# Side-chain recognition between a minibinder and a Burkholderia DUF4367 protein

A tryptophan marks this site on the target, a DUF4367 domain-containing protein from Burkholderia. It sits at the end of a loop, just ahead of the strand with which a 77-residue minibinder pairs.

Target sequence: MSDFEFDISVDHAFDRSGGKAVLIKFSAPVVELNVYVSIVDVGKIIHFGRRGSDYALVGESANSSVHWKREDGDVYVLVGEDQEVWDFSIVINDDLLDQVISEIENLP

Starting binder sequence: SNKIRIQYRKKVGDKIITLTLESDGAIFASVKEGDDIIRIKVILEKDGVRYEVDKDGELTEEDKEVIKELLRKAFGQ

Here is the predicted structure of the unmutated complex.
Amino acid sequence: MSDFEFDISVDHAFDRSGGKAVLIKFSAPVVELNVYVSIVDVGKIIHFGRRGSDYALVGESANSSVHWKREDGDVYVLVGEDQEVWDFSIVINDDLLDQVISEIENLP
Amino acid sequence: SNKIRIQYRKKVGDKIITLTLESDGAIFASVKEGDDIIRIKVILEKDGVRYEVDKDGELTEEDKEVIKELLRKAFGQ
Repeated sequence: MSDFEFDISVDHAFDRSGGKAVLIKFSAPVVELNVYVSIVDVGKIIHFGRRGSDYALVGESANSSVHWKREDGDVYVLVGEDQEVWDFSIVINDDLLDQVISEIENLP
Repeated sequence: SNKIRIQYRKKVGDKIITLTLESDGAIFASVKEGDDIIRIKVILEKDGVRYEVDKDGELTEEDKEVIKELLRKAFGQ
């Protein structure tokens, strides 16, 4: 068995309605998760990342809502109807989330 | 060294079946029905899939088919 290589990126994008957004991309060899966050909602993910909350409903991936939660020292990025009814997730730690937040804040 | 896990989940009636890919290459599944949970180590072999079920749980053939479906989603097969 081999380890996953994992990468993240944050870029400028447009959401489905053509509004300004950021694209948070989580990449591994077998999977790519693309999370579009409207520019007016970026403060919500920053607030979550700085531990202002343990849950946030922010962003969309492939027409599904994205839920962010902390549980048992892990950060869950969940794609689905809610925190308990979801089809796909990536589980990361706060160090990687801090990287995502820093990249959002440093976008030109 | 950021460790990650990737999870695929499917709800089948009252069961929730989750496949988890660990960053070290390990593959696990769980079958949850109410408060009951069966945990499985999933081992990919040349000719199929082997299941190591933890404790007193038993996998049904339907559970195995869902796990295989999730494996196909995860590995593009």

The structures and the effects on binding described here all come from computation, not from experiment.

In the starting complex, Arg5, Gln7 and Arg9 of the binder's first strand form backbone hydrogen bonds with target Val91, Ser89 and Asp87, respectively. Binder Gln7 and Arg9 also lie against the target's tryptophan, Trp86, while binder Ile6 and Tyr8 meet target Phe88. Each design below makes one replacement in the current lead, the best binder up to that point.

Design 1. With Q7K, in the first strand, the binder is predicted to grip the target about as well as before. Lysine keeps the backbone bond to target Ser89 and the packing against Trp86 and Val91, but exchanges glutamine's additional hydrogen bond with Ser89 for one with target Tyr76. The trade appears even, despite some new packing elsewhere, and the starting binder remains the lead.

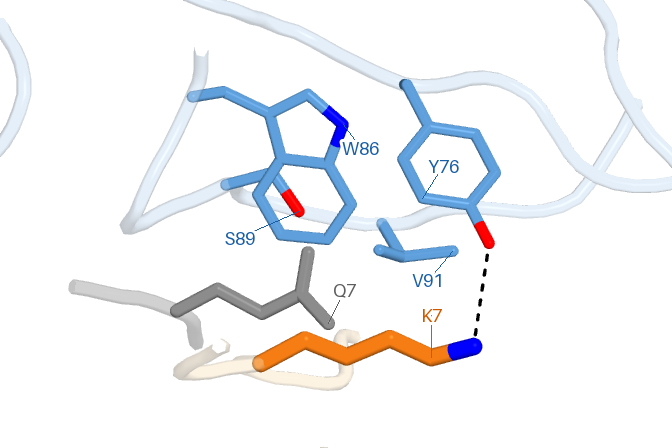
Q7K beside target Tyr76, Trp86, Ser89 and Val91, with the old side chain in gray, the new one in orange and target residues in blue. Here and below, any dashes link polar atoms that lie close in one sampled model; only those that persist from model to model count as bonds in the text.

Design 2. If Y8W is made at the next strand position, predicted binding is far better. Tyrosine rests against target Phe88, whereas tryptophan reaches Val30 as well, and binder Ser23 picks up a contact with target Asp3. The broader indole ring plausibly covers more of this hydrophobic patch. Y8W is carried forward.

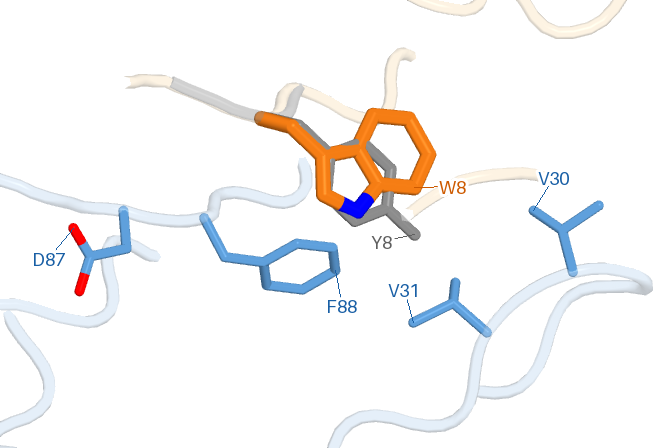
Y8W with target Val30, Val31, Asp87 and Phe88.

Design 3. The modeled complex suggests that W8E, versus the current lead, greatly loosens binding. Glutamate still touches target Phe88 but not Val30, and other packing is lost too, including that of binder Leu21 against target Phe4. A carboxylate is costly to strip of water beside nonpolar groups, and the nearby target Asp87 may repel it. The lead keeps Trp8.

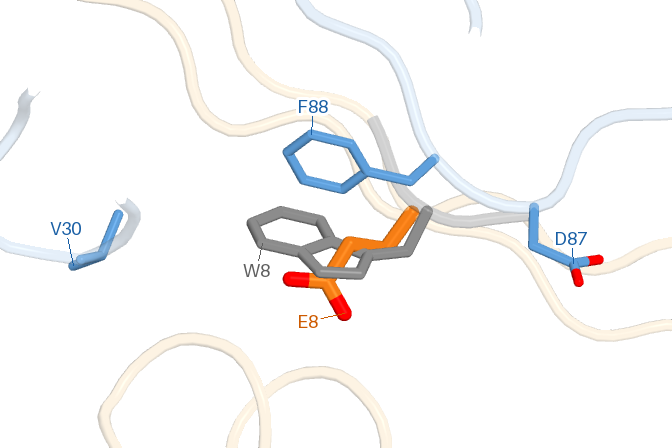
W8E with target Val30, Asp87 and Phe88.

Design 4. Variant R9N, modeled against the target, shows essentially no change in affinity. Asparagine preserves this strand position's backbone pairing with target Asp87, its packing against Trp86 and its hydrogen bond to the Glu84 backbone, and adds one to the Trp86 backbone. Elsewhere, binder Lys11 gains a salt bridge with target Glu84, while binder Trp8 and Phe75 lose touch with target Val30. Gains and losses may cancel, and Arg9 stays.

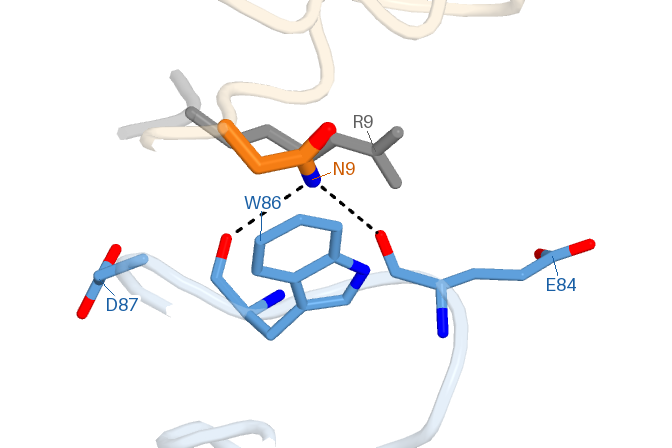
R9N with target Glu84, Trp86 and Asp87.

Design 5. With I4P, in the loop before the first strand, the binder is expected to grip the target better. Isoleucine contacts target Phe4, Phe6, Ile92 and Leu96, of which proline keeps only the phenylalanines. Binder Ile6 now meets target Phe6, and binder Trp8 leaves target Val30. These contacts do not readily explain a gain, though proline's ring may hold the backbone in a shape suited to strand pairing. I4P joins Y8W in the lead.

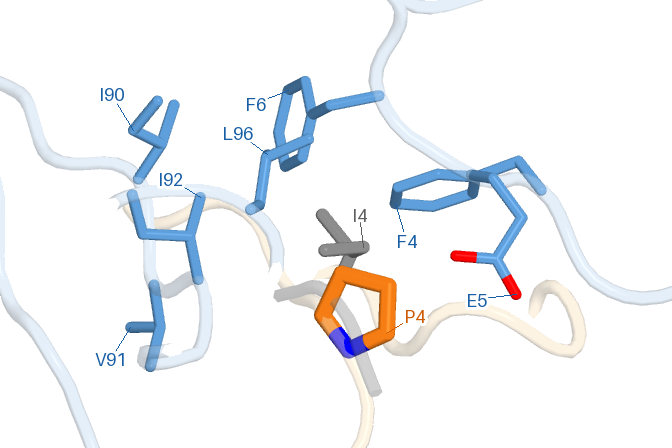
I4P among target Phe4, Glu5, Phe6, Ile92 and Leu96.

Design 6. If R9Q is made, binding is predicted to be comparable. Glutamine gives up arginine's hydrogen bond to the backbone of target Glu84 and bonds instead to target Trp86, including its backbone. Packing against Trp86 and pairing with target Asp87 persist. A neutral amide can apparently stand in for the charged group here, but it offers no advantage and is not adopted.

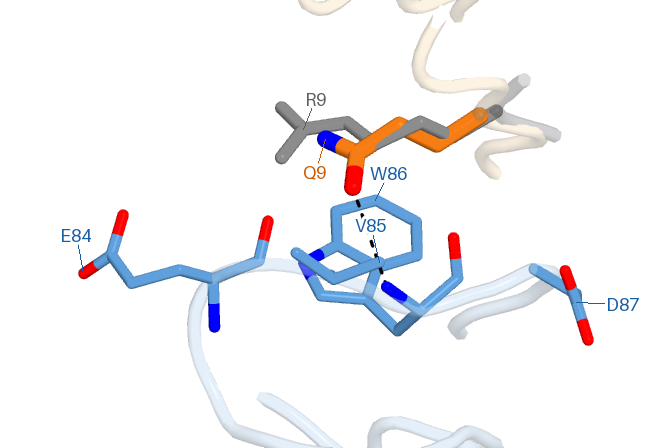
R9Q with target Glu84, Val85, Trp86 and Asp87.

Design 7. The modeled complex suggests that R9V loosens binding relative to the current lead. Valine generally suits a strand, and it retains both the backbone bond to target Asp87 and the contact with Trp86. Its side chain cannot donate a hydrogen bond, however, and the link to the backbone of target Glu84 disappears with nothing in its place. That is the probable cost, and Arg9 is retained.

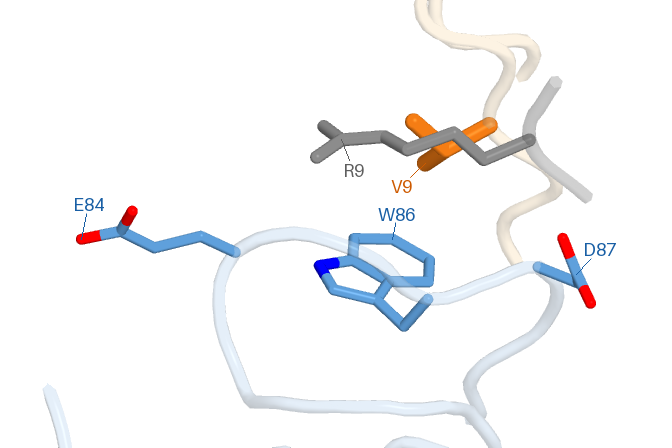
R9V with target Glu84, Trp86 and Asp87.

Design 8. Variant R9N, now made in the lead that carries Pro4, shows a computed loss in affinity. Asparagine still bonds to the backbone of target Glu84 and lies against Trp86, but it lacks the pairing with target Asp87 and the bond to the Trp86 backbone seen in design 4. The short amide may be unable to satisfy loop and strand together in this setting. A replacement tolerated in one lead can thus be costly in another, and this one is set aside.

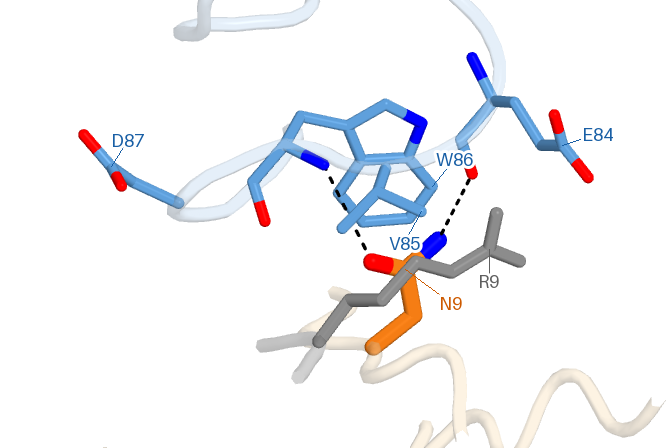
R9N with target Glu84, Val85, Trp86 and Asp87.

Design 9. With W8Y, which restores the original residue, the binder has about the same predicted grip. Either ring packs against target Phe88 alone. The contrast with design 2 may arise because binder Trp8 loses its reach to target Val30 once Pro4 is present, leaving the larger ring little extra to offer. The lead keeps tryptophan.

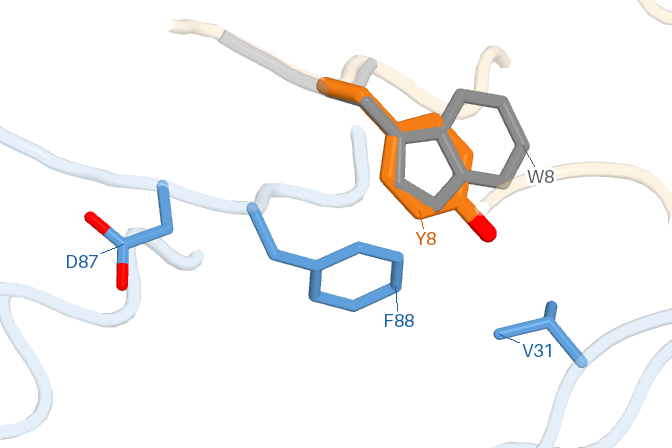
W8Y with target Val31, Asp87 and Phe88.

Design 10. If Q7K is made in the current lead, binding is again expected to be comparable. Lysine maintains the backbone pairing with target Ser89 and the contact with Trp86, loses the additional Ser89 hydrogen bond and adds packing against target Val91. Both residues have methylene groups to lay along this surface, which may be why they are interchangeable in both settings. Gln7 stays.

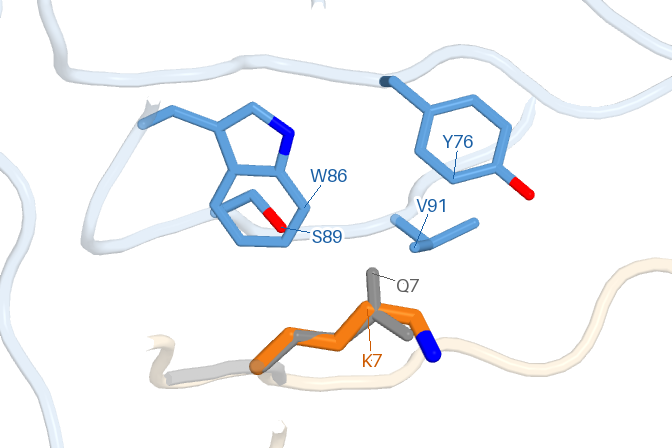
Q7K with target Tyr76, Trp86, Ser89 and Val91.

Design 11. The modeled complex suggests that N2L, in the binder's N-terminal loop, does not appreciably change binding. Asparagine forms hydrogen bonds with target Asp74 and the backbone of Asp72, whereas leucine only rests against Asp74. Such bonds near a chain end may be worth little more than the bonds to water that they displace. The lead is unchanged.

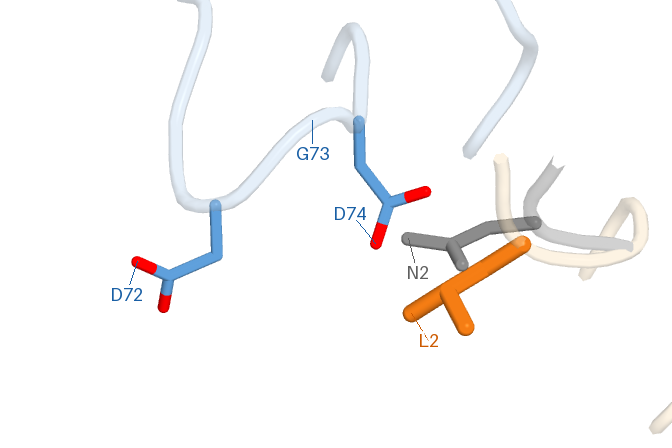
N2L with target Asp72, Gly73 and Asp74.

Design 12. Variant A74W, in the binder's helix, gives a predicted loss in affinity. Alanine only grazes target Val30, and tryptophan packs against it, so the contacts alone do not account for the result. The bulky ring may be hard to accommodate where the helix approaches the target. Ala74 is kept.

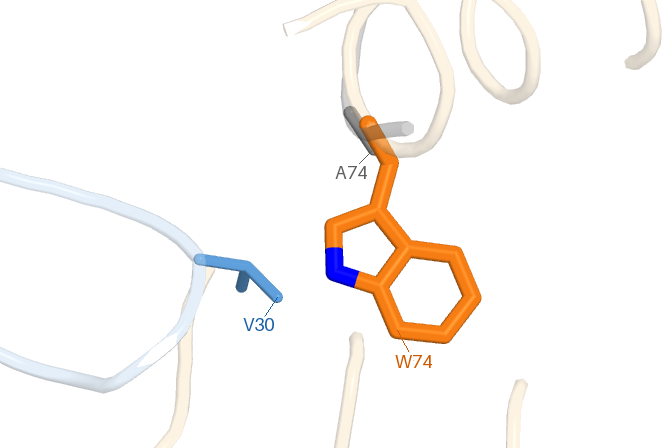
A74W with target Val30.

Design 13. With D24E, in the loop after the second strand, the modeled binder holds the target about equally well. Aspartate and glutamate both make only glancing contact with target Met1 and Asp3. The extra methylene preserves the charge and finds no new partner, which fits a position at the fringe of the site. Asp24 remains in the lead.

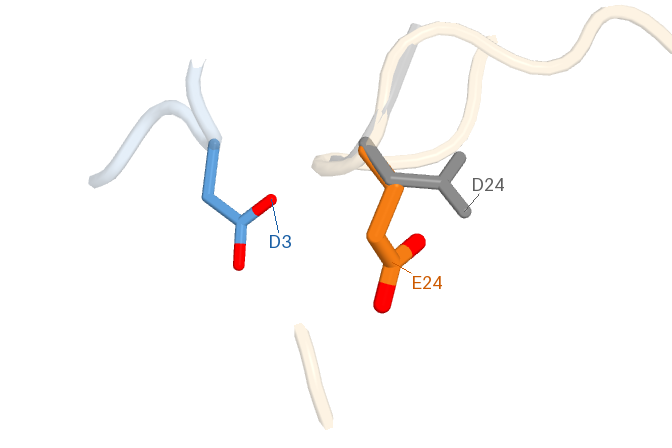
D24E with target Asp3.

Design 14. If I16F is made in the second strand, binding is predicted to be better. Isoleucine has no lasting contact with the target, but phenylalanine lies against target Glu84 and Val85, and binder Lys11 now meets Val85 too. The longer, flat side chain seems to span the gap to this loop and widen the interface. I16F is carried forward with I4P and Y8W.

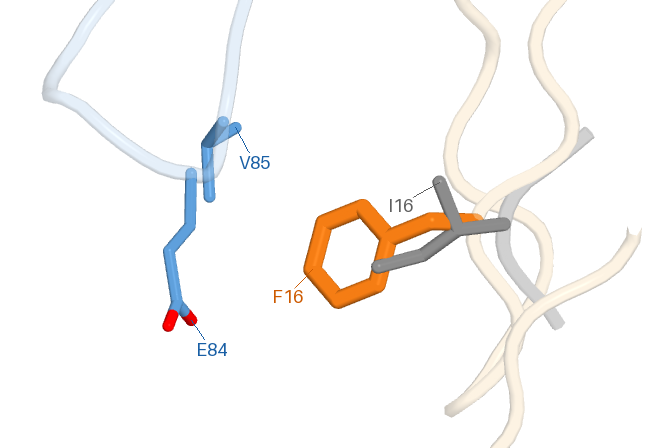
I16F with target Glu84 and Val85.

Design 15. The modeled complex suggests that R9L, versus the current lead, weakens binding. Like valine, leucine keeps the contact with target Trp86 and the pairing with Asp87 while forfeiting the hydrogen bond to the Glu84 backbone. A larger nonpolar group evidently does not make up for a polar link to this target loop. The lead retains Arg9.

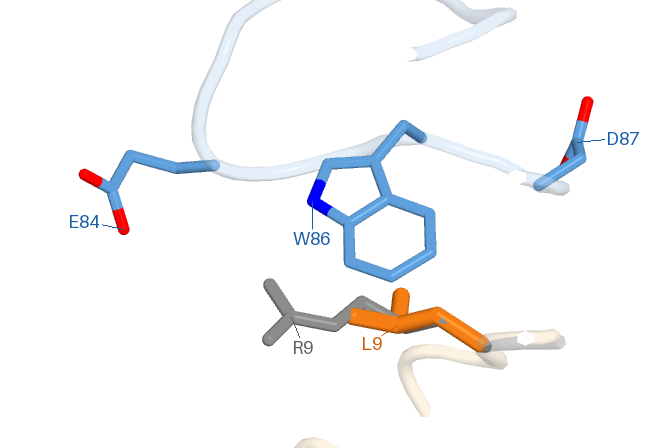
R9L with target Glu84, Trp86 and Asp87.

Design 16. Variant F16Q brings a loss in computed affinity. Glutamine only brushes target Glu84, and neither it nor binder Lys11 packs against target Val85. Binder Arg9 gains contact with target Asp87 but loses its bond to the Glu84 backbone. The phenyl ring therefore appears to supply packing of its own and perhaps to steady its neighbors. Phe16 stays.

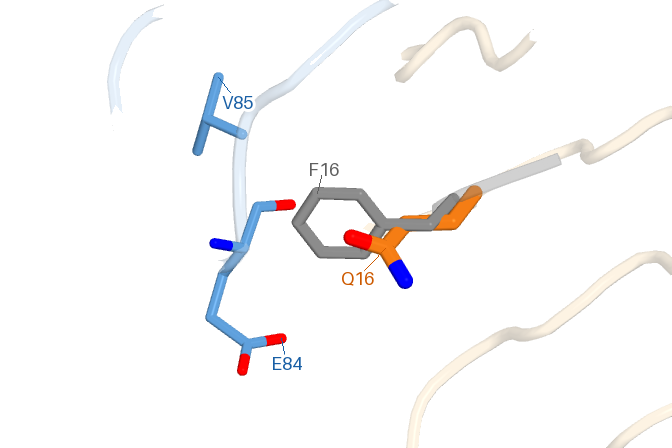
F16Q with target Glu84 and Val85.

Design 17. With K3Y, in the N-terminal loop, the binder's expected grip is about the same. Lysine scarcely reaches target Val91, whereas tyrosine forms a hydrogen bond with target Asp74 and lies against Asp74, Val91, Ile92 and Asn93. Among other shifts, binder Trp8 regains target Val30 and binder Ile6 loses target Phe6. The contacts leave it unclear why the broader footprint brings no benefit, and the replacement is not kept.

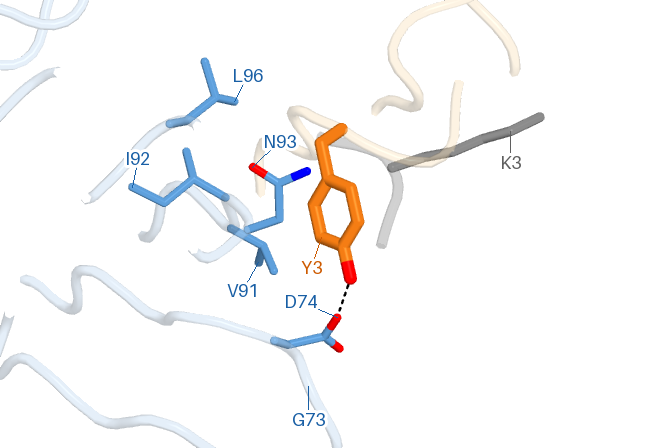
K3Y with target Asp74, Val91, Ile92 and Asn93.

Design 18. If R5M is made in the first strand, modeled binding is comparable. Methionine cannot form arginine's salt bridge with target Asp74 and also loses the hydrogen bond to Tyr76, yet it preserves the backbone bond and packing with target Val91. Binder Asn2 gains a bond to the backbone of target Gly73, which may compensate in part. Strand pairing and packing seem to matter more here than charge. Arg5 remains.

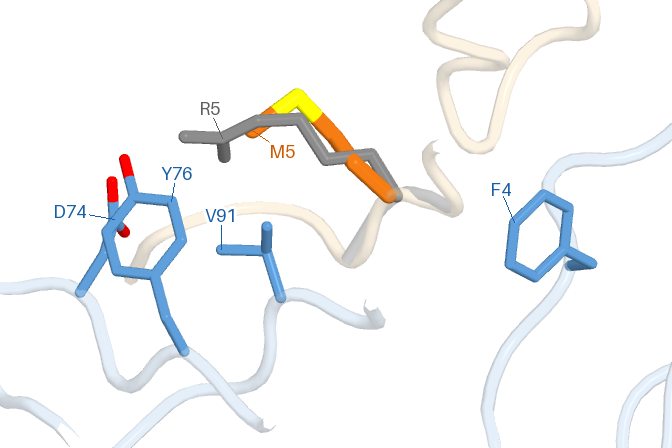
R5M with target Phe4, Asp74, Tyr76 and Val91.

Design 19. The modeled complex suggests that P4A leaves binding essentially unchanged. Alanine still meets target Phe4 and Phe6 and loses only proline's contact with Glu5. Since alanine has no ring, rigidity becomes a less convincing explanation for design 5, and a compact side chain may simply fit here better than isoleucine. The lead keeps Pro4.

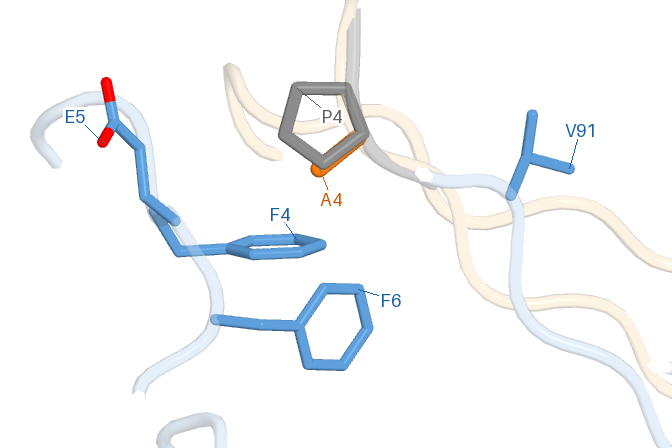
P4A with target Phe4, Glu5, Phe6 and Val91.

The best binder overall is design 14, which combines I4P, Y8W and I16F. It is predicted to bind far better than the starting binder, and its interface is modeled with confidence.

Final binder sequence: SNKPRIQWRKKVGDKFITLTLESDGAIFASVKEGDDIIRIKVILEKDGVRYEVDKDGELTEEDKEVIKELLRKAFGQ

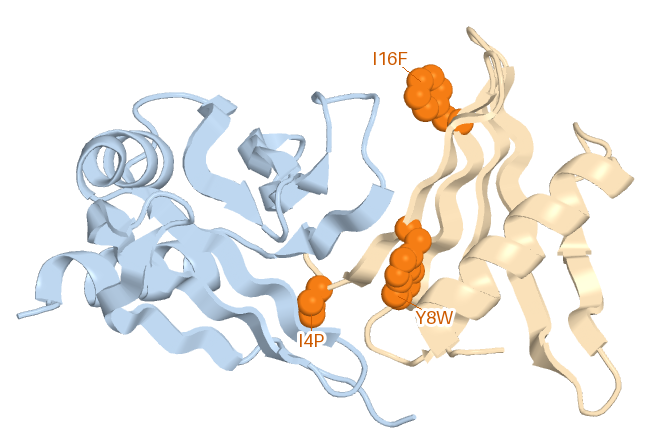
The whole final complex, with the target in pale blue, the binder in pale orange and the side chains that differ from the start as orange spheres.

For this target, the predictions favor a binder strand whose positions 5, 7 and 9 pair with the backbone of target Val91, Ser89 and Asp87. Position 5 accepts arginine or methionine, and position 7 glutamine or lysine. Position 9 does best with a long polar side chain, arginine or glutamine, that lies against target Trp86 and bonds to the backbone of its loop. Valine and leucine are disfavored there, and asparagine is unreliable.

Around that strand, the predictions favor aromatic rings at binder position 8, against target Phe88, and at position 16, against target Glu84 and Val85. Tryptophan at 8 matches or far exceeds tyrosine, depending on the rest of the binder. Proline or alanine suits position 4, beside target Phe4 and Phe6. Binder Ile6, Leu21 and Ser23 also engage target Phe4, although no replacement tests them. The changes tried at binder positions 2, 3 and 24 make little predicted difference, while glutamate at 8, glutamine at 16 and tryptophan at 74 are choices to avoid.